# Designing a minibinder against ribosome-binding factor A

The surface covered by this binder, on ribosome-binding factor A from Coprothermobacter, consisted mainly of a helix and a neighbouring patch of β-sheet. The helix offered a hydrophobic stripe bordered by charged side chains, and the sheet offered acidic and aromatic groups.

Target sequence: MKPLRKERLQQAIKQELSKILLEDMNDERLKFVTITDVELSDDQKYLKVYFSTMPGKNSEQILQSLERVKGYVSGEVARTLRLRFAPEIKFELDNSIERGVRMVKLLEDLEKKDEVKEDESHEDESTDHTEETNEEP

Starting binder, a helical protein of 69 residues: NEIEKRIEEKKRKLSPEQLVILKKIVEKLKKINKKEAEELLLKEIEKMPNSPFSKALYLIVMKWIKENQ

Backbone model:
């Protein structure tokens, strides 16, 4: 399948999935799901669906709800978009915020080790900081 | 500057919170000049799902690796 056609199809699948989860499901847990990306295999038999949830929501329960409806969702996507197959869906949690914060901390730890170089960076007490130097009381 | 173009394409799919985190990572990378960091960063990216965020981050790190040489 040509890359541009695959990208267009994946966009259509993402849009249809979002619609189905919002409009066609009675499970209130699915209201907390945002589809962040989809990946369709070249043979169209497998569909990986990335989703995010609000912080503090039980992602395991939400995943269980998604797993319960994956057959219905797959069939509706295939029917509406006239796919060759009802793809086998695999839902994956998109935890990019958590992992991104973890990476910032990793880099901070590495920055501390780098302080043994020639000199310390010049952190002036009043410089590039968004501290409200002129915020009046 | 095809890497920067691809980075911007992925960034358009990101939330404001994700963009803030990416910005922090970029700023920290400017201060680090250690070859060991390359391997650690790539290993952390491998643990992420293949999402617009992880794709953007991979491209940013690859760009940083080239510039650090």

The target's stripe included Ile97, Gly100, Met103, Val104, Leu107 and Leu110, while Asp37 and Tyr50 lay on its sheet. All structures and outcomes here came from computed predictions, not from measurements. Each trial changed the current lead, meaning the best binder so far, which at first was the starting design.

## Trial 1: Ile21→Met/Ile25→Val/Glu44→Arg

In binder helix 2, Ile21 rested on target Gly100 and Ile25 on target Met103. Glu44, in binder helix 3, touched target Met103 and formed a salt bridge with Arg99.

Computed binding went down. Met21 added target Ile97 and Val101, and Val25 and Arg44 still touched Met103, but the salt bridge was gone. Placing a positive charge near the target's arginine was a likely cost.

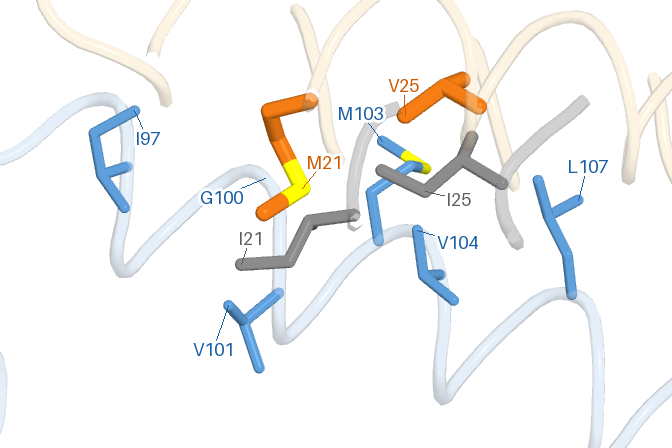
Ile21→Met/Ile25→Val near target Ile97, Gly100 and Met103, with old side chains gray, new ones orange and target residues blue. Here and below, any dashes link polar atoms that lie close in one sampled model; the discussion ignores those that don't recur across predictions.

## Trial 2: Ile32→Val/Asn50→Glu/Ala56→Val

In the binder's loops, Ile32 touched target Leu107 and Asn50 made a backbone hydrogen bond with target Tyr50. Ala56, in binder helix 4, had no stable partner.

The ranking held about level. Val32 reached target Leu107, Leu110 and Glu111, but the hydrogen bond disappeared, as did the salt bridge from binder Lys34 to target Asp114. Gains and losses may have cancelled.

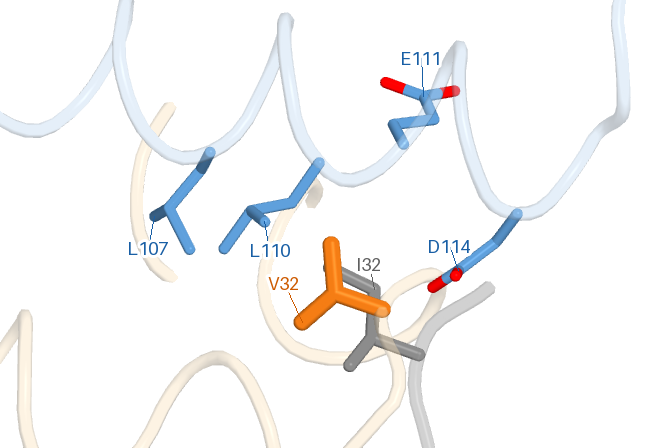
Ile32→Val beside target Leu107, Leu110, Glu111 and Asp114.

## Trial 3: Lys28→Met/Leu29→Ile/Ile32→Leu

These binder residues, in helix 2 and the following loop, all lay against target Leu107. Lys28 also paired with target Glu108 and Glu111.

Computed binding stayed about the same. Each replacement kept the Leu107 contact, while Met28 added target Val104 and Leu32 added target Leu110 and Glu111. Extra packing perhaps compensated for the missing salt bridges.

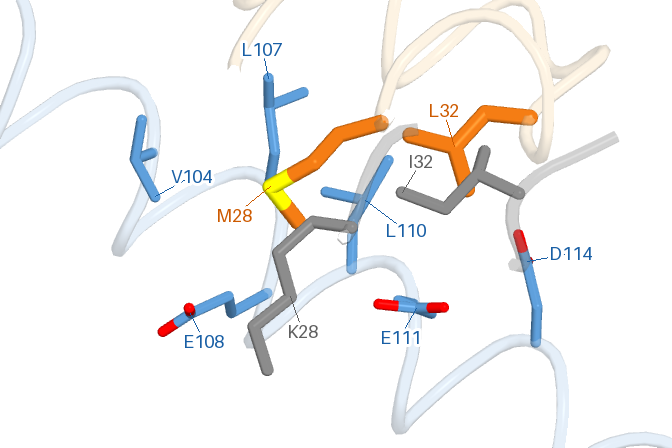
Lys28→Met/Ile32→Leu along target Val104, Leu107, Glu108 and Glu111.

## Trial 4: Lys10→Leu/Pro16→Tyr/Met48→Pro

Binder Lys10 and Pro16, in helices 1 and 2, made no lasting contact, whereas the loop residue Met48 leaned on target Arg99.

This variant ranked alongside the current lead. None of the new residues engaged the target, but hydrogen bonds appeared from binder Gln18 to target Asp94 and from binder Glu44 to target Arg99, possibly offsetting the lost methionine.

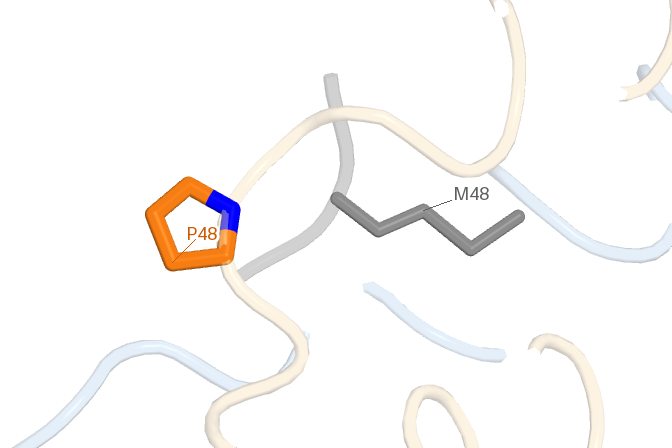
Met48→Pro, with the old binder laid onto the new pose and no target residue near enough to draw.

## Trial 5: Lys31→Arg/Ile32→Lys/Lys34→His

Around the end of binder helix 2, Lys31 grazed target Glu111, Ile32 touched target Leu107, and Lys34 paired with target Asp114.

Computed binding fell sharply, and the binder could no longer be placed reliably. Since valine and leucine had been tolerated at position 32, a charge beside hydrophobic Leu107 was a plausible cause, although the other changes may have contributed.

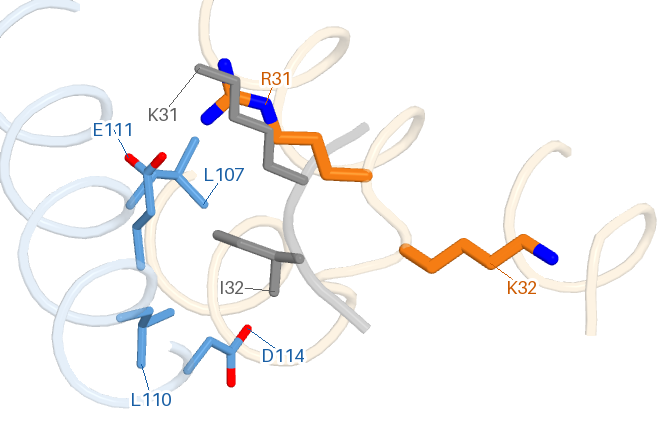
Lys31→Arg/Ile32→Lys laid onto the earlier pose, near target Leu107, Glu111 and Asp114.

## Trial 6: Glu9→Arg/Ile32→Val/Asn50→Asp

Glu9, in binder helix 1, had no regular partner. Binder Ile32 met target Leu107, and Asn50 was hydrogen-bonded to target Tyr50.

The ranking hardly moved. Val32 covered target Leu107 and Leu110, and Asp50 preserved the backbone hydrogen bond despite lying near the like-charged target Glu39. The retained contacts apparently sufficed.

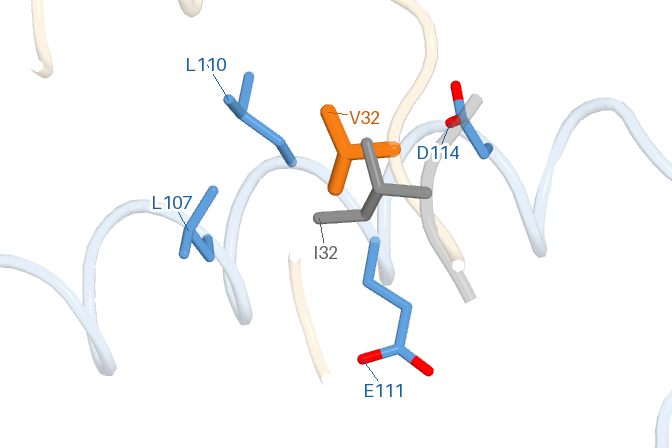
Ile32→Val with target Leu107, Leu110, Glu111 and Asp114.

## Trial 7: Lys28→Leu/Lys47→Ala/Lys55→Arg

Binder Lys28 formed salt bridges with target Glu108 and Glu111, as Lys55 in helix 4 did with target Asp37 and Glu39. Lys47, in binder helix 3, lay against the similarly positive target Arg99.

Computed binding was essentially unchanged. Leu28 packed against target Val104, Leu107 and Glu108, Ala47 only brushed Arg99, and Arg55 kept the bridge to Glu39. Added packing and reduced repulsion may have balanced the lost charge pairs.

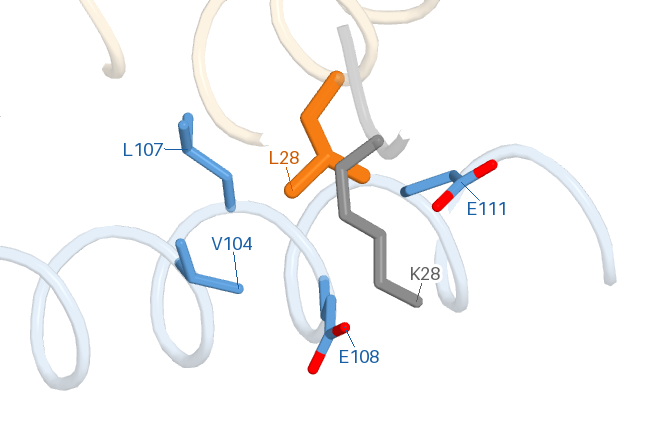
Lys28→Leu facing target Val104, Leu107, Glu108 and Glu111.

## Trial 8: Lys13→Phe/Ile25→Val/Val26→Thr

Binder Ile25 touched target Met103. Neither its neighbour Val26 nor Lys13 in helix 1 contacted the target consistently.

The design ranked about the same. Phe13 reached target Glu7, Val25 stayed on Met103, and Thr26 found no partner. A smaller branched side chain seemed adequate at position 25, which made it a less likely explanation for trial 1.

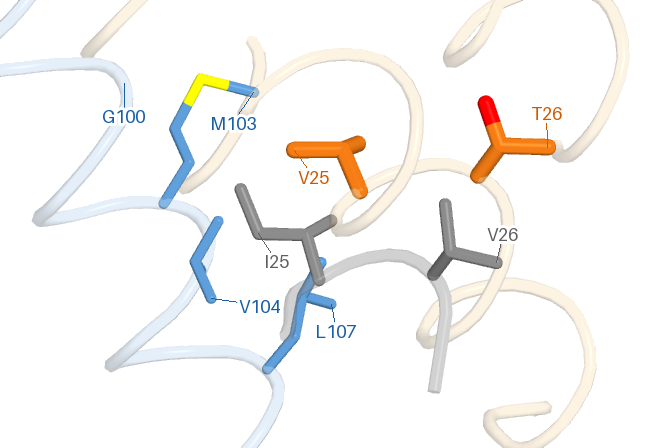
Ile25→Val/Val26→Thr near target Gly100, Met103, Val104 and Leu107.

## Trial 9: Leu41→Asn/Lys47→Glu/Phe53→Leu

In binder helix 3, Leu41 covered target Met103 and Leu107, and Lys47 adjoined target Arg99. Phe53, in binder helix 4, sat on target Ser96 and Gly100.

The variant ranked worse, and its placement was too uncertain to read contacts from. Polar asparagine probably suited the hydrophobic stripe poorly, since burying an amide costs hydrogen bonds to water. Removing the aromatic ring could also have mattered.

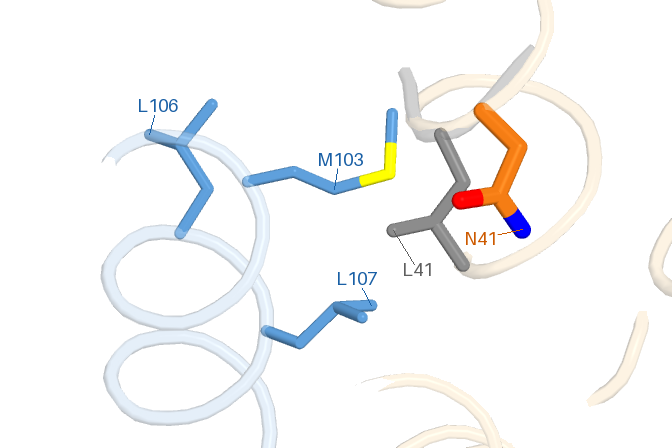
Leu41→Asn opposite target Met103, Leu106 and Leu107.

## Trial 10: Ile25→Val/Ile32→Val/Asn50→Glu

Binder Ile25, Ile32 and Asn50 contacted target Met103, Leu107 and Tyr50, respectively.

Little happened to computed binding, and the starting design remained the current lead. Both valines held their places on the stripe, while Glu50 lost the bond to Tyr50. As in trial 2, that bond appeared dispensable.

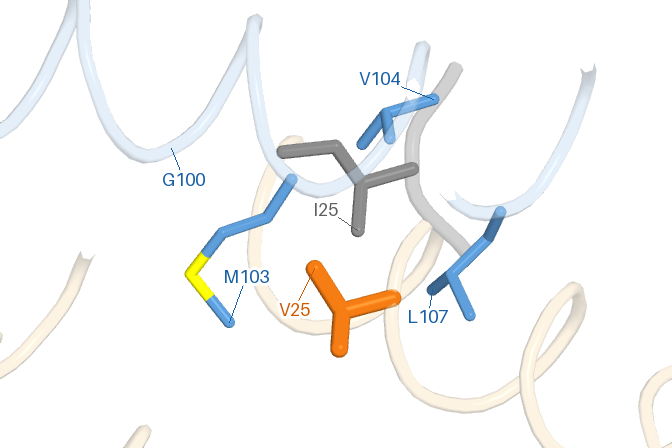
Ile25→Val beside target Gly100, Met103, Val104 and Leu107.

## Trial 11: Asn33→Lys/Ser51→Thr/Pro52→Ala

In the binder's loops, Asn33 had no stable contact and Ser51 just reached target Asp94. Pro52, at the start of binder helix 4, rested on target Asp37.

Computed binding went up substantially, and all three changes entered the current lead. Thr51 packed against target Asp37 and Tyr50, Ala52 made a backbone hydrogen bond to Asp37, and Lys33 remained free. Alanine has the backbone NH that proline lacks, so it could plausibly donate to the aspartate while threonine's extra methyl improved the fit. Binder Glu44 also gained a salt bridge with target Arg102. The individual contributions were not separated.

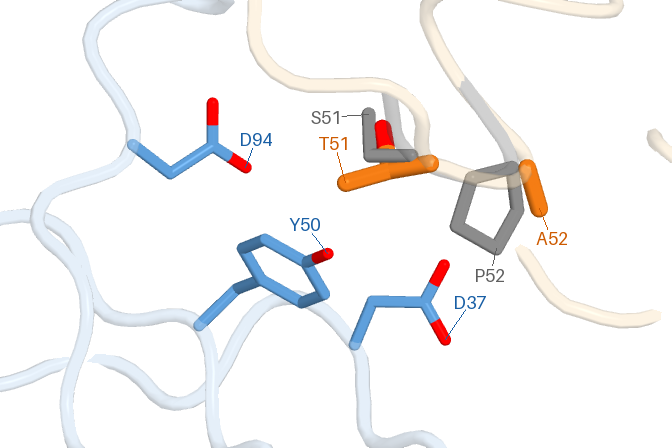
Ser51→Thr/Pro52→Ala near target Asp37, Tyr50 and Asp94, with the old binder laid onto the new pose.

## Trial 12: Ile25→Tyr/Leu41→Lys/Glu44→Ile

Binder Ile25, Leu41 and Glu44 surrounded target Met103. Ile25 also touched target Val104, Leu41 touched target Leu107, and Glu44 paired with target Arg99 and Arg102.

The result ranked far worse, with no dependable model of the complex. A bulky ring, a charge on the hydrophobic stripe and the removal of the arginines' acidic partner were all possible causes.

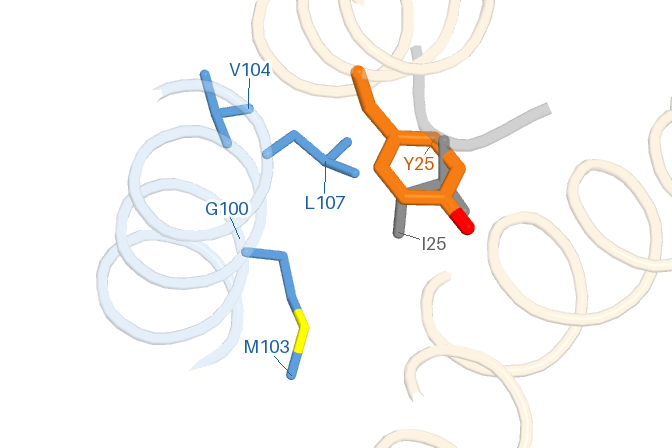
Ile25→Tyr near target Gly100, Met103, Val104 and Leu107.

## Trial 13: Lys5→Arg/Glu9→Arg/Ser15→Ile

Lys5 and Glu9 sat in binder helix 1, and Ser15 in the loop after it. None had a persistent target contact.

This design ranked far better and became the current lead, carrying all three changes forward. The arginines found no partners, and Ile15 only skimmed target Lys14, Thr34, Ile35, Thr36 and Ile97. Isoleucine may have shielded a shallow patch from water, but such light contacts did not explain so large a gain.

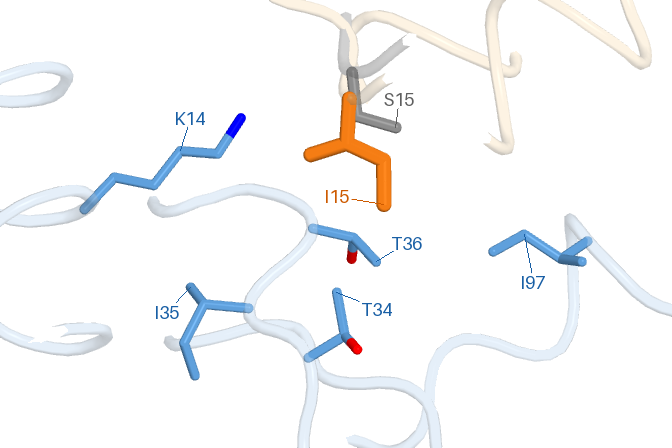
Ser15→Ile among target Lys14, Thr34, Ile35, Thr36 and Ile97.

## Trial 14: Lys13→Asn/Glu44→Phe/Ala52→Gly

Binder Lys13 now had a salt bridge with target Glu7 and a backbone hydrogen bond with target Lys14. Binder Glu44 paired with target Arg99 and Arg102, and Ala52 bonded to target Asp37.

Computed binding dropped. Asn13 and Gly52 kept the backbone bonds, and Phe44 lay against both arginines and target Met103, but the salt bridges at positions 13 and 44 vanished. Packing probably could not replace them, though glycine's flexibility may also have cost something.

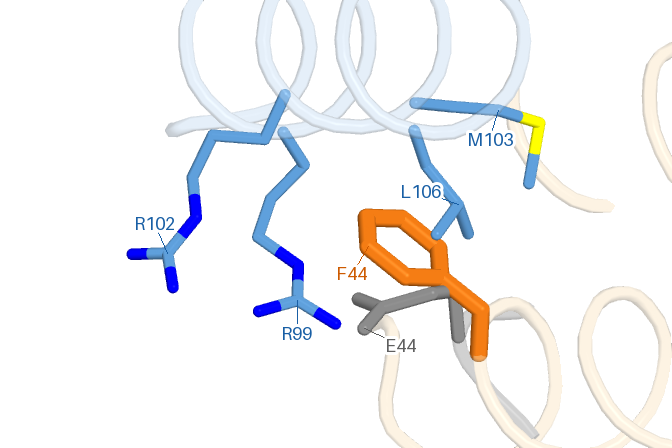
Glu44→Phe near target Arg99, Arg102 and Met103, with the old binder laid onto the new pose.

## Trial 15: Ile15→Ser/Lys24→Glu/Met48→Pro

Binder Ile15 lightly touched the patch around target Thr36, Lys24 in helix 2 grazed target Val104, and Met48 rested on target Ser96 and Arg99.

A large fall in computed binding followed. Ser15 and Pro48 made no sustained contacts, and Glu24 touched Val104 close to the negative target Glu108. Binder Lys13 also lost target Glu7. Because Met48→Pro had been tolerated in trial 4, albeit in another background, losing isoleucine or adding repulsion seemed the likelier cause.

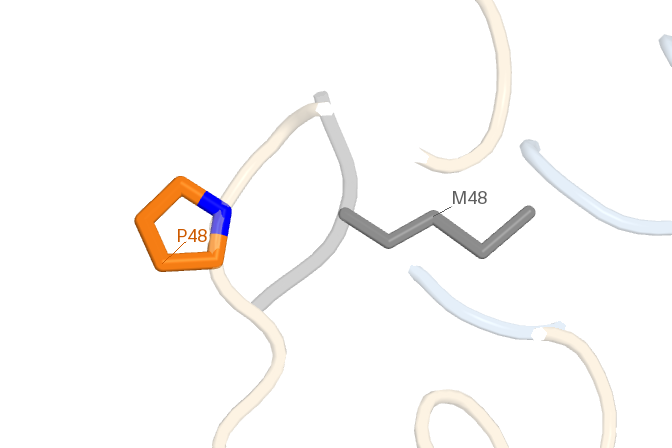
Met48→Pro, with the old binder overlaid on the new pose and no target residue within drawing distance.

## Trial 16: Ala37→Val/Glu44→Phe/Phe53→Leu

Ala37, in binder helix 3, brushed target Leu107 and Leu110. Binder Glu44 bridged target Arg99 and Arg102, and Phe53 touched target Ser96.

The variant ranked far worse. Val37 packed against Leu110, Leu53 kept Ser96, and Phe44 touched the arginines without balancing their charge. Every trial that replaced Glu44 had ranked worse, suggesting that its charge mattered, although Phe53→Leu had also accompanied a loss before.

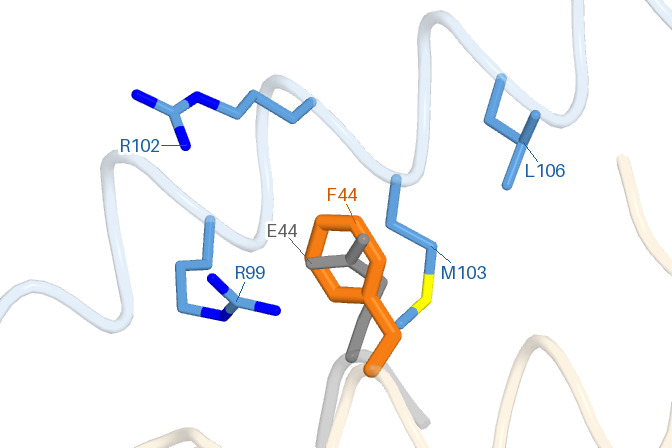
Glu44→Phe beside target Arg99, Arg102, Met103 and Leu106.

## The final design

The best design came from trial 13 and ranked far better than the start, with a confidently predicted interface. It carried Lys5→Arg/Glu9→Arg/Ser15→Ile/Asn33→Lys/Ser51→Thr/Pro52→Ala.

Final sequence: NEIERRIERKKRKLIPEQLVILKKIVEKLKKIKKKEAEELLLKEIEKMPNTAFSKALYLIVMKWIKENQ

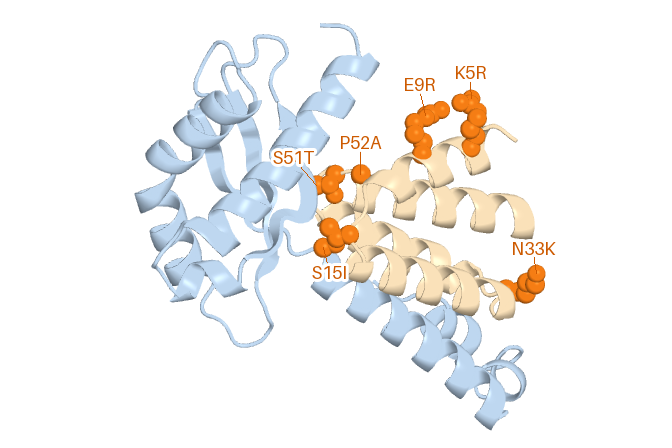
The final complex, with the target pale blue, the binder pale orange and side chains that differ from the start as orange spheres.

## What this target wants from a binder

The predictions favored aliphatic side chains at binder positions 21, 25, 29, 32 and 41, covering the target's stripe around Met103 and Leu107. Beside it, they favored glutamate at binder position 44, facing target Arg99 and Arg102. Conservative changes were tolerated at binder positions 25, 29 and 32, and position 28 accepted lysine, methionine or leucine.

The gains in computed binding came with changes outside this core: binder Thr51 and Ala52 against target Asp37 and Tyr50, and hydrophobic Ile15 near target Thr36. Each arrived with other changes, so these preferences remained inferences.

With the same caution, the predictions argued against polar or charged residues at binder position 41, lysine at 32, a bulky ring at 25, an acid at 24, and giving up Glu44 or the aromatic Phe53.